The target was a YbhB/YbcL family Raf kinase inhibitor-like protein from Pseudomonadota.

Target sequence: MPFTRPNARPEPLRAPLRAPLPAALLAAALTLGAVPATAQAESQPQAKPFALTLPGHADGRFQAKNSLPAAYGFGCDGANLSPEIRRDNAPEGTRSFVLTIHDADAPTGIGWTHWVVANIPADARVIPEGASGKAGRLPAGVLESRTDFGAPGFGGPCPPQGTEHRYTVTLTALGLPALPAMVTADSMPALVGFLRKANALGEAKAVLLYGR

Starting nanobody, numbered sequentially along the chain: QVQLVESGGGLVQAGGSLRLSCAVSGRNFELYAMGWFRQAPGKEREFVAGISHGGDVTYVADSAKGRFTISRDNAKNSVYLQMDSLKPEDTALYYCAAIFRFRPITDEKPSSYLYWGQGTQVTVSS

Predicted structure:
């Protein structure tokens, strides 16, 4: 039985019958909207979002200096410089970060992982340009693990000539101070990816383009 | 499986030349960058030269720079080491080795290389 009351009276169209329309509609709309929304809007500061920036890449692009060196034989002749990474407004409870750079446009069916950096300390706010492979320039305690180039460390972009790829830089904040000790420099990107997602408090992303 | 067989070693006088060859069997030779290593008696294996999968980029270790030239012929599945101005210090067992093309040819670590030949002896008399 319905939620309707037995006030069956076949009214004409005025069935505003529902004349209750007024009561239910007006009252609910007025009371619900007025009190909570207003109070919250006036008194709550807005949380700033977890943010990742790449100061040397404000135009959203890698530069030739970042690309693979000639020794790889793919036709690029860059300096293999890893980008500067800055972050702000990490989620509360963050104890470490994982940084990855991944090219989903690589024609492999699974993309190409260019950089994996784990165990970034919670107090680190900057990874400077060219820090990859240089313990004195990386934050203390950082672990660079294997990329799809078969070794740890940043491998620069070098998409096929005549194409342009999207490189996603992802910084994941974790509630752990470090990944489990079984994670080493030889660990594959998928293992680090799984563990970062299982422990994530939040992520910040940026996309860089590179073409030649 | 990739198999590598070196040839062209031998005895040569100081100042002379030799050309080493490496025949590479198996499919997909172009998936590999190639290197030459050498091992003198009582010493560890050392990198001599590397060449990219396409053959267009080469790298030669300082001890052989200017004297040795690496090349490859992908149609013949072969890698070569032209050795000129040979010195007694070049006396060693020379190995051809293969590494995946996604590694730089400046990777001098033997542990990075996947396939190895049996070696060919080069002896340089004074």
């Amino acid at each position: 039985m319905p939620f309707t009351r037995p006030n069956a009276r076949p009214e004409p169209l005025r069935a505003p019958l529902r004349a209750p329309l007024p009561a239910a509609l007006l009252a609910a709309a007025l009371t619900l909207g007025a009190v909570p929304a207003t109070a919250q809007a006036e008194s709550q500061p807005q949380a700033k979002p977890f943010a990742l920036t790449l100061p040397g890449h404000a135009d959203g692009r890698f530069q030739a200096k970042n690309s693979l060196p000639a020794a790889y034989g793919f036709g690029c002749d860059g300096a293999n410089l890893s980008p500067e990474i800055r972050r702000d407004n990490a989620p509360e409870g963050t104890r470490s970060f994982v940084l990855t750079i991944h090219d989903a446009d690589a024609p492999t069916g699974i993309g190409w992982t260019h950089w994996v950096v784990a165990n970034i300390p919670a107090d680190a706010r900057v990874i400077p340009e060219g820090a990859s492979g240089k313990a004195g320039r990386l934050p203390a305690g950082v672990l660079e693990s294997r990329t799809d180039f078969g070794a740890p460390g940043f491998g620069g972009p070098c998409p096929p000539q005549g194409t342009e790829h999207r490189y996603t830089v992802t910084l994941t904040a974790l509630g752990l101070p470090a990944l489990p000790a079984m994670v080493t420099a030889d660990s594959m990107p998928a293992l680090v990816g799984f563990l970062r997602k299982a422990n994530a408090l939040g992520e910040a992303k940026a996309v860089l383009l590179y073409g030649r | 499986q990739v198999q590598l067989v070196e040839s062209g070693g031998g005895l040569v006088q100081a100042g002379g030349s030799l050309r080493l060859s490496c025949a590479v069997s198996g499919r997909n030779f172009e998936l590999y960058a190639m290197g030459w290593f050498r091992q003198a008696p009582g010493k560890e294996r050392e990198f001599v030269a590397g060449i990219s999968h396409g053959g267009d980029v080469t790298y030669v270790a300082d001890s052989a720079k200017g004297r040795f030239t690496i090349s490859r012929d992908n149609a013949k599945n072969s890698v070569y080491l032209q050795m000129d101005s040979l010195k007694p210090e070049d006396t060693a067992l020379y190995y051809c080795a293969a590494i995946f093309r996604f590694r730089p040819i400046t990777d001098e670590k033997p542990s990075s290389y996947l396939y190895w030949g049996q070696g060919t002896q080069v002896t340089v008399s004074s």

All structures and outcomes were computational predictions, and none was tested experimentally.

## Variant F102Y/R103K/I105T

In the binder's CDR3, Phe102 rested against target Phe74 and Trp112, Arg103 grazed several target residues, and Ile105 lay against target Ala71, sharing a backbone hydrogen bond with it. With F102Y, R103K and I105T, the binder was predicted to bind far worse. No reliable complex emerged, possibly because hydroxyl groups had entered two nonpolar contacts.

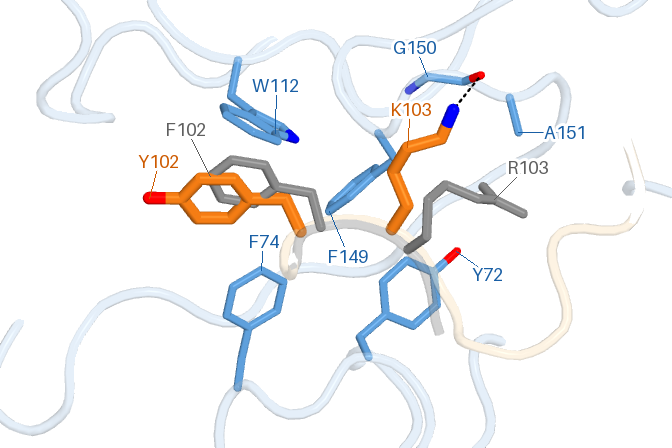
F102Y and R103K near target Tyr72, Phe74, Trp112 and Phe149, with old side chains gray, new ones orange and target residues blue. Each close-up shows one of several predicted models, with close polar atoms joined by dashes; some don't hold up in repeat predictions, and the text doesn't count them.

## Variant V57G/R101K/F102W

V57G removed a CDR2 side chain that skimmed target Ala70, Ala71 and Gly73, R101K replaced one that brushed target Tyr72 and Phe74, and F102W enlarged the ring beside target Phe74 and Trp112. The variant was modelled as a severely compromised binder. Its placement was uncertain, but crowding at 102 or added flexibility at 57 could have contributed.

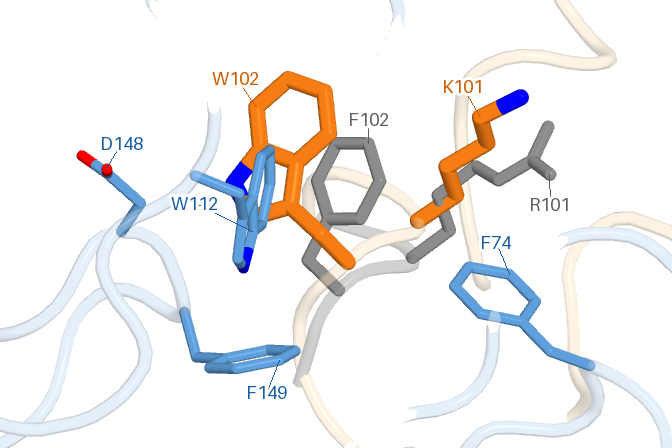
F102W and R101K beside target Phe74, Trp112 and Phe149.

## Variant H53F/D56T

In CDR2, His53 lay against target Phe74, whereas Asp56 had no persistent contact. Introducing H53F and D56T raised the predicted affinity, and this variant became the parent sequence. Phe53 met both Gly73 and Phe74 of the target, while Thr56 stayed clear. A less polar ring probably suited this hydrophobic surface, although loss of the aspartate's charge may also have mattered.

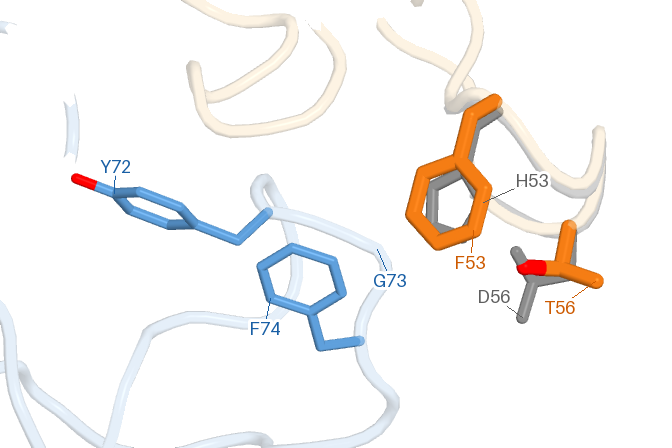
H53F and D56T near target Tyr72, Gly73 and Phe74.

## Variant A33S/R101F/I105V

A33S altered a CDR1 residue without stable contacts, R101F replaced the arginine at the edge of target Tyr72 and Phe74, and I105V shortened the side chain on target Ala71. Predicted binding was superior to the parent's, and all three mutations were retained. Phe101 settled against target Phe74, binder Phe102 gained target Phe149, Val105 preserved both interactions with Ala71, and Ser33 remained uninvolved. Extra aromatic packing was a plausible, though not isolated, cause.

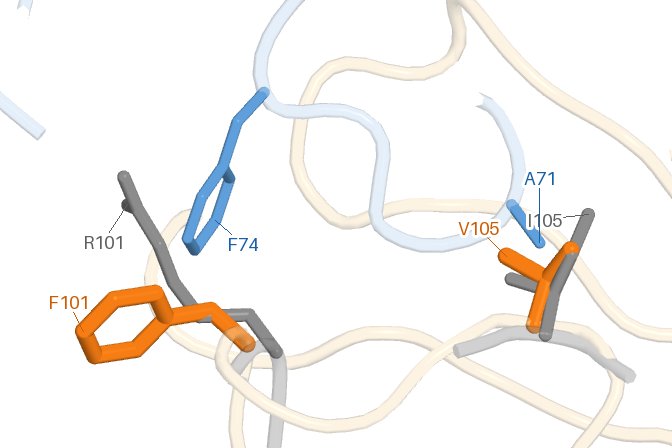
I105V and R101F with target Ala71 and Phe74.

## Variant S52I/F53N

Binder Ser52 only grazed target Gly73, while Phe53 covered Gly73 and Phe74. With S52I and F53N, the binder was expected to bind worse. Ile52 reached target Ala71, and binder Phe101 gained packing and a backbone hydrogen bond with Gly73. Asn53, however, lost Phe74 and scarcely met Gly73. Although binder Phe102 now touched Phe74, the gains apparently did not replace the ring at 53.

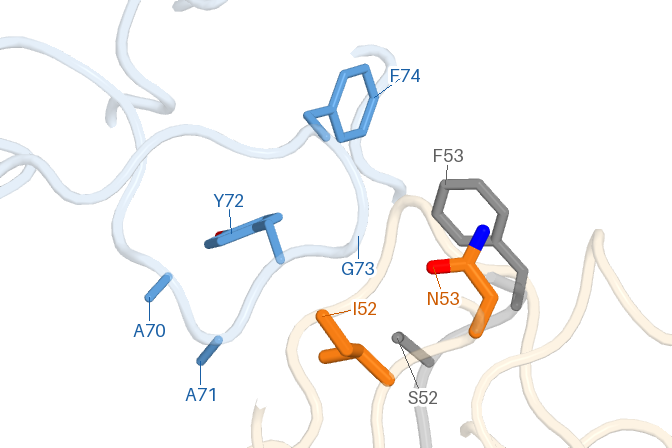
F53N and S52I along target Ala70 to Phe74.

## Variant T56L/V57S/T106M

In the parent, Val57 rested on target Gly73, while Thr56 and Thr106 lightly touched target Gly73 and Ala71, respectively. The T56L/V57S/T106M variant was predicted to be a much poorer binder. No dependable binding mode was found. Losing valine's nonpolar contact or lengthening either threonine might have been responsible.

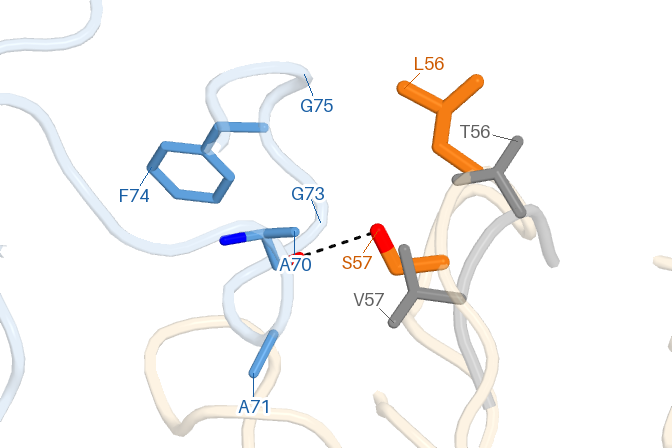
V57S and T56L near target Ala70, Ala71, Gly73 and Phe74.

## Variant E30D/F101A/R103F

Binder Glu30 had no lasting contact, Phe101 leaned on target Phe74, and Arg103 by now hydrogen-bonded to the backbone of target Phe149. Introducing E30D, F101A and R103F sharply lowered the predicted affinity. The complex could not be modelled reliably, plausibly because an aromatic contact and a side-chain hydrogen-bond donor had been removed together.

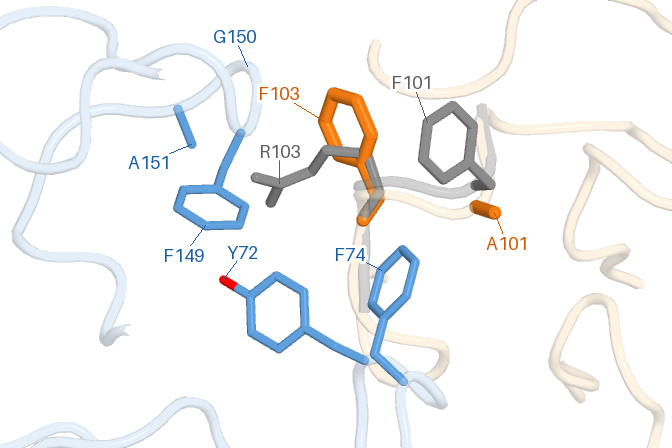
R103F and F101A near target Tyr72, Phe74 and Phe149.

## Variant V57Q/F101Y/P104V

V57Q, F101Y and P104V changed three binder residues that lay against the target: Val57 on Gly73, Phe101 on Phe74, and Pro104 on Ala71 and Tyr72. Computed binding was far inferior to the parent's, with no well-defined pose. Two contacts had become more polar, and removing the proline may have loosened CDR3.

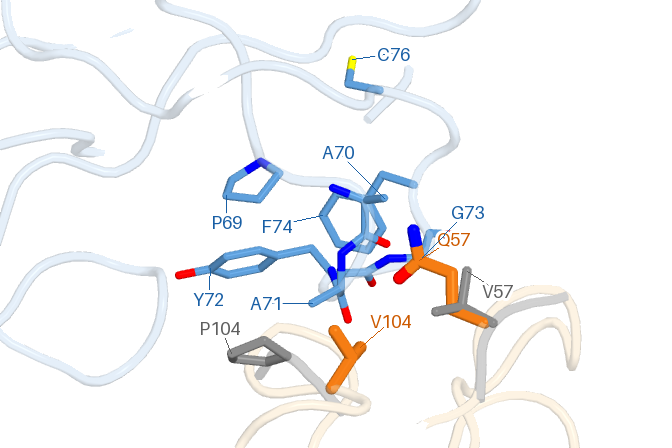
V57Q and P104V, overlaid on the earlier design's pose, beside target Ala70 to Phe74.

## Variant E30G/S52A/G54N

Binder Glu30 and Gly54 made no consistent contact, and Ser52 brushed target Gly73. With E30G, S52A and G54N, the binder was predicted to bind better, and this became the parent sequence. Asn54 hydrogen-bonded to the backbone of Gly73, Ala52 kept its light contact, and Gly30 made none. Binder Phe53 lost Gly73 but kept target Phe74. Glycine leaves its backbone accessible, so the new bond offered a reasonable, if unproven, explanation.

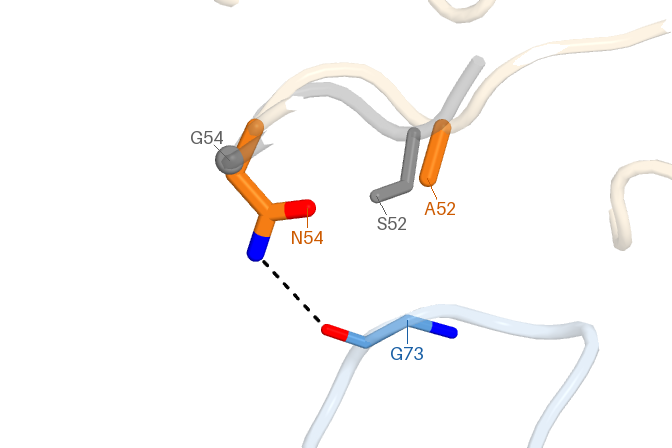
S52A and G54N beside target Gly73.

## Variant T56F/V105Y/T106L

Binder Val105 held target Ala71 through packing and a backbone hydrogen bond, while Thr56 and Thr106 skimmed target Gly73 and Ala71, respectively. The T56F/V105Y/T106L variant was modelled as a greatly weakened binder and could not be placed with confidence. All three replacements were larger, and tyrosine may have obstructed the close backbone approach at 105.

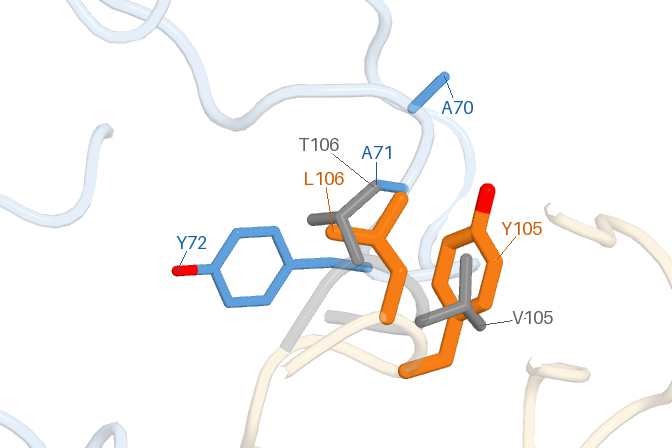
V105Y and T106L, overlaid on the earlier design's pose, beside target Ala70, Ala71 and Tyr72.

## Variant T56S/V57L/T106L

Binder Val57 now sat against target Ala70, with Thr56 and Thr106 still at the fringes of target Gly73 and Ala71. Introducing T56S, V57L and T106L greatly reduced the expected affinity, leaving no trustworthy pose. Each mutation removed a β-branched side chain, suggesting that shape or backbone restraint mattered at one or more of these sites.

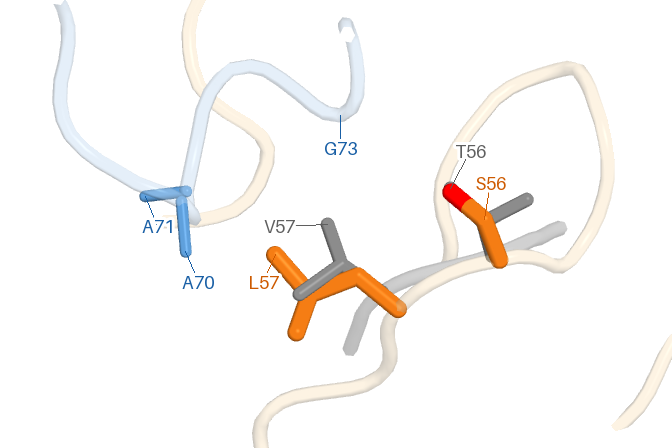
V57L and T56S near target Ala70, Ala71 and Gly73.

## Variant V57K/F102T

V57K replaced the valine on target Ala70, and F102T the ring against target Trp112 and Phe149. Predicted binding was inferior to the parent's. Both new residues kept those partners, and Thr102 added a hydrogen bond to the Phe149 backbone. The contacts therefore did not explain the decline, although threonine presumably covered less aromatic surface.

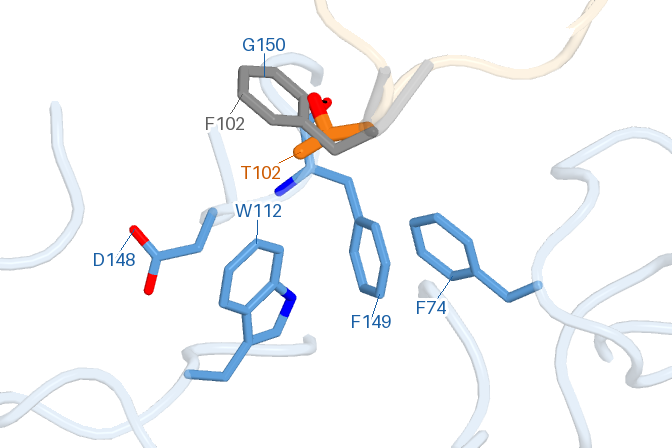
F102T among target Phe74, Trp112 and Phe149.

## Variant N54L/T56H/V57L

In the parent's CDR2, Asn54 bonded to the backbone of target Gly73, Thr56 grazed that glycine, and Val57 met target Ala70. With N54L, T56H and V57L, the binder was expected to bind far worse. Leu54 lost contact, His56 lay against Gly73 and bonded to its backbone, and Leu57 shifted to target Ala71. A hydrogen bond from a different position apparently could not compensate for this rearrangement.

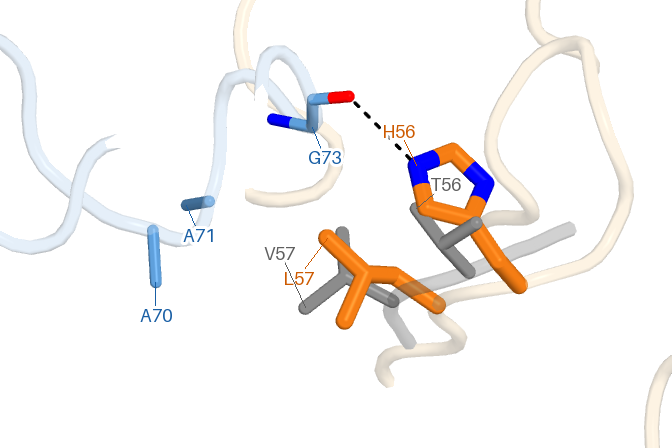
V57L and T56H with target Ala70, Ala71 and Gly73.

## Variant V57S/V105I

V57S made the residue on target Ala70 polar, while V105I restored the original isoleucine on target Ala71. The variant was predicted to be a heavily compromised binder. Yet Ile105 kept both interactions, Ser57 and Thr56 bonded to the backbones of target Ala70 and Gly73, respectively, and binder Thr106 closed on Ala71. Since earlier parents had accommodated isoleucine, losing valine's nonpolar packing at 57 seemed the likelier cause.

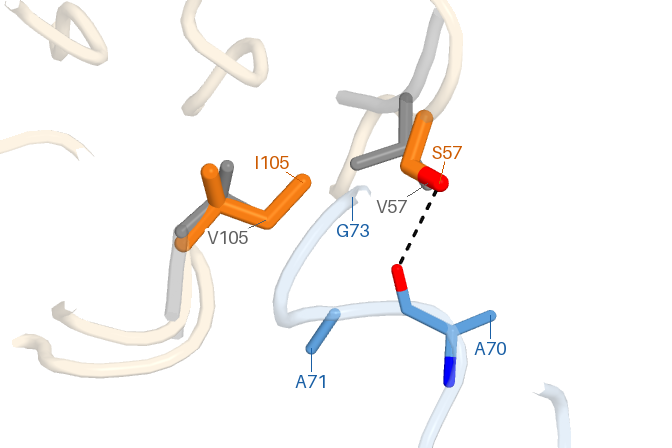
V57S and V105I near target Ala70, Ala71 and Gly73.

## Variant A52S/F101P

Binder Ala52 lightly touched target Gly73, and Phe101 rested on target Phe74. Introducing A52S and F101P lowered the predicted affinity. Ser52 made the same faint contact, but Pro101 no longer engaged the target. Binder Phe102 picked up Phe74, apparently without making up for the missing ring.

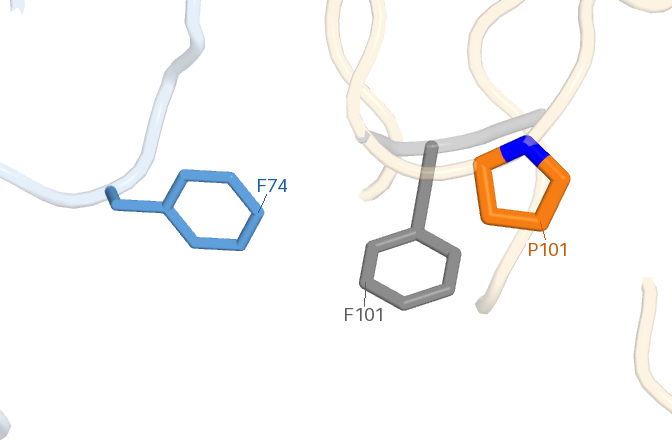
F101P beside target Phe74.

## Variant P104L/T106W

Binder Pro104 lay against target Ala71 and Tyr72, and Thr106 brushed Ala71. Modelled binding of the P104L/T106W variant was far inferior to the parent's, and no credible pose was obtained. Losing proline's rigidity or adding tryptophan's bulk may have disturbed the intervening backbone hydrogen bond at 105.

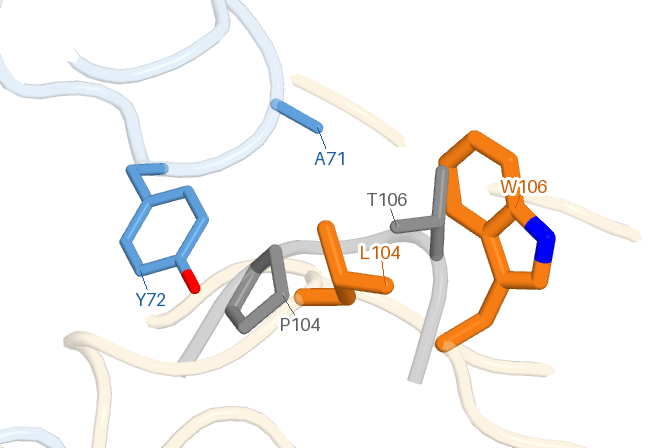
P104L and T106W near target Ala71 and Tyr72.

## The resulting design

The best design overall carried E30G, A33S, S52A, H53F, G54N, D56T, R101F and I105V. It was predicted to bind far better than the starting nanobody, with moderate confidence in its interface.

Final sequence: QVQLVESGGGLVQAGGSLRLSCAVSGRNFGLYSMGWFRQAPGKEREFVAGIAFNGTVTYVADSAKGRFTISRDNAKNSVYLQMDSLKPEDTALYYCAAIFFFRPVTDEKPSSYLYWGQGTQVTVSS

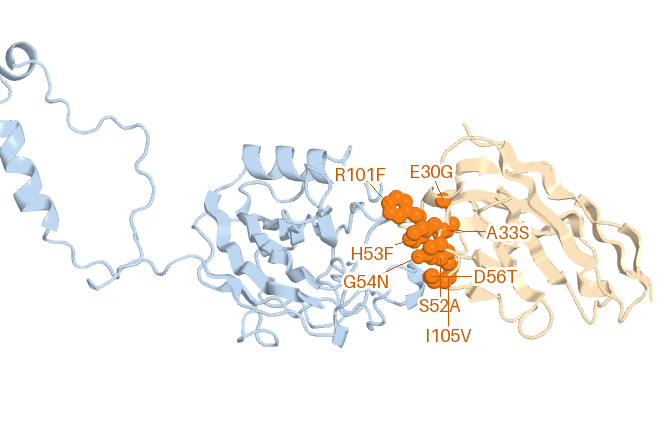
The final complex, with the target pale blue, the binder pale orange and side chains differing from the start as orange spheres.

The predictions favored aromatic packing on the target's aromatic residues: binder Phe53 and Phe101 on Phe74, and binder Phe102 on Trp112 and Phe149. Against the target's Ala70–Tyr72 helix they favored compact nonpolar residues, namely Val57, Pro104 and Val105. Hydrogen bonds to the target backbone completed the interface, running from the Asn54 side chain to Gly73, the Arg103 side chain to Phe149, and the Val105 backbone to Ala71.

Because mutations were always combined, individual preferences remained inferences. Nevertheless, every variant that replaced Val57, Phe102, Arg103, Pro104 or Thr106 was predicted to bind worse, as was every one that altered Phe53, Asn54, Thr56 or Phe101 once installed. The predictions thus favored keeping the three phenylalanines, avoiding bulk at 56 and 106, and not trading close nonpolar fit for additional hydrogen bonds.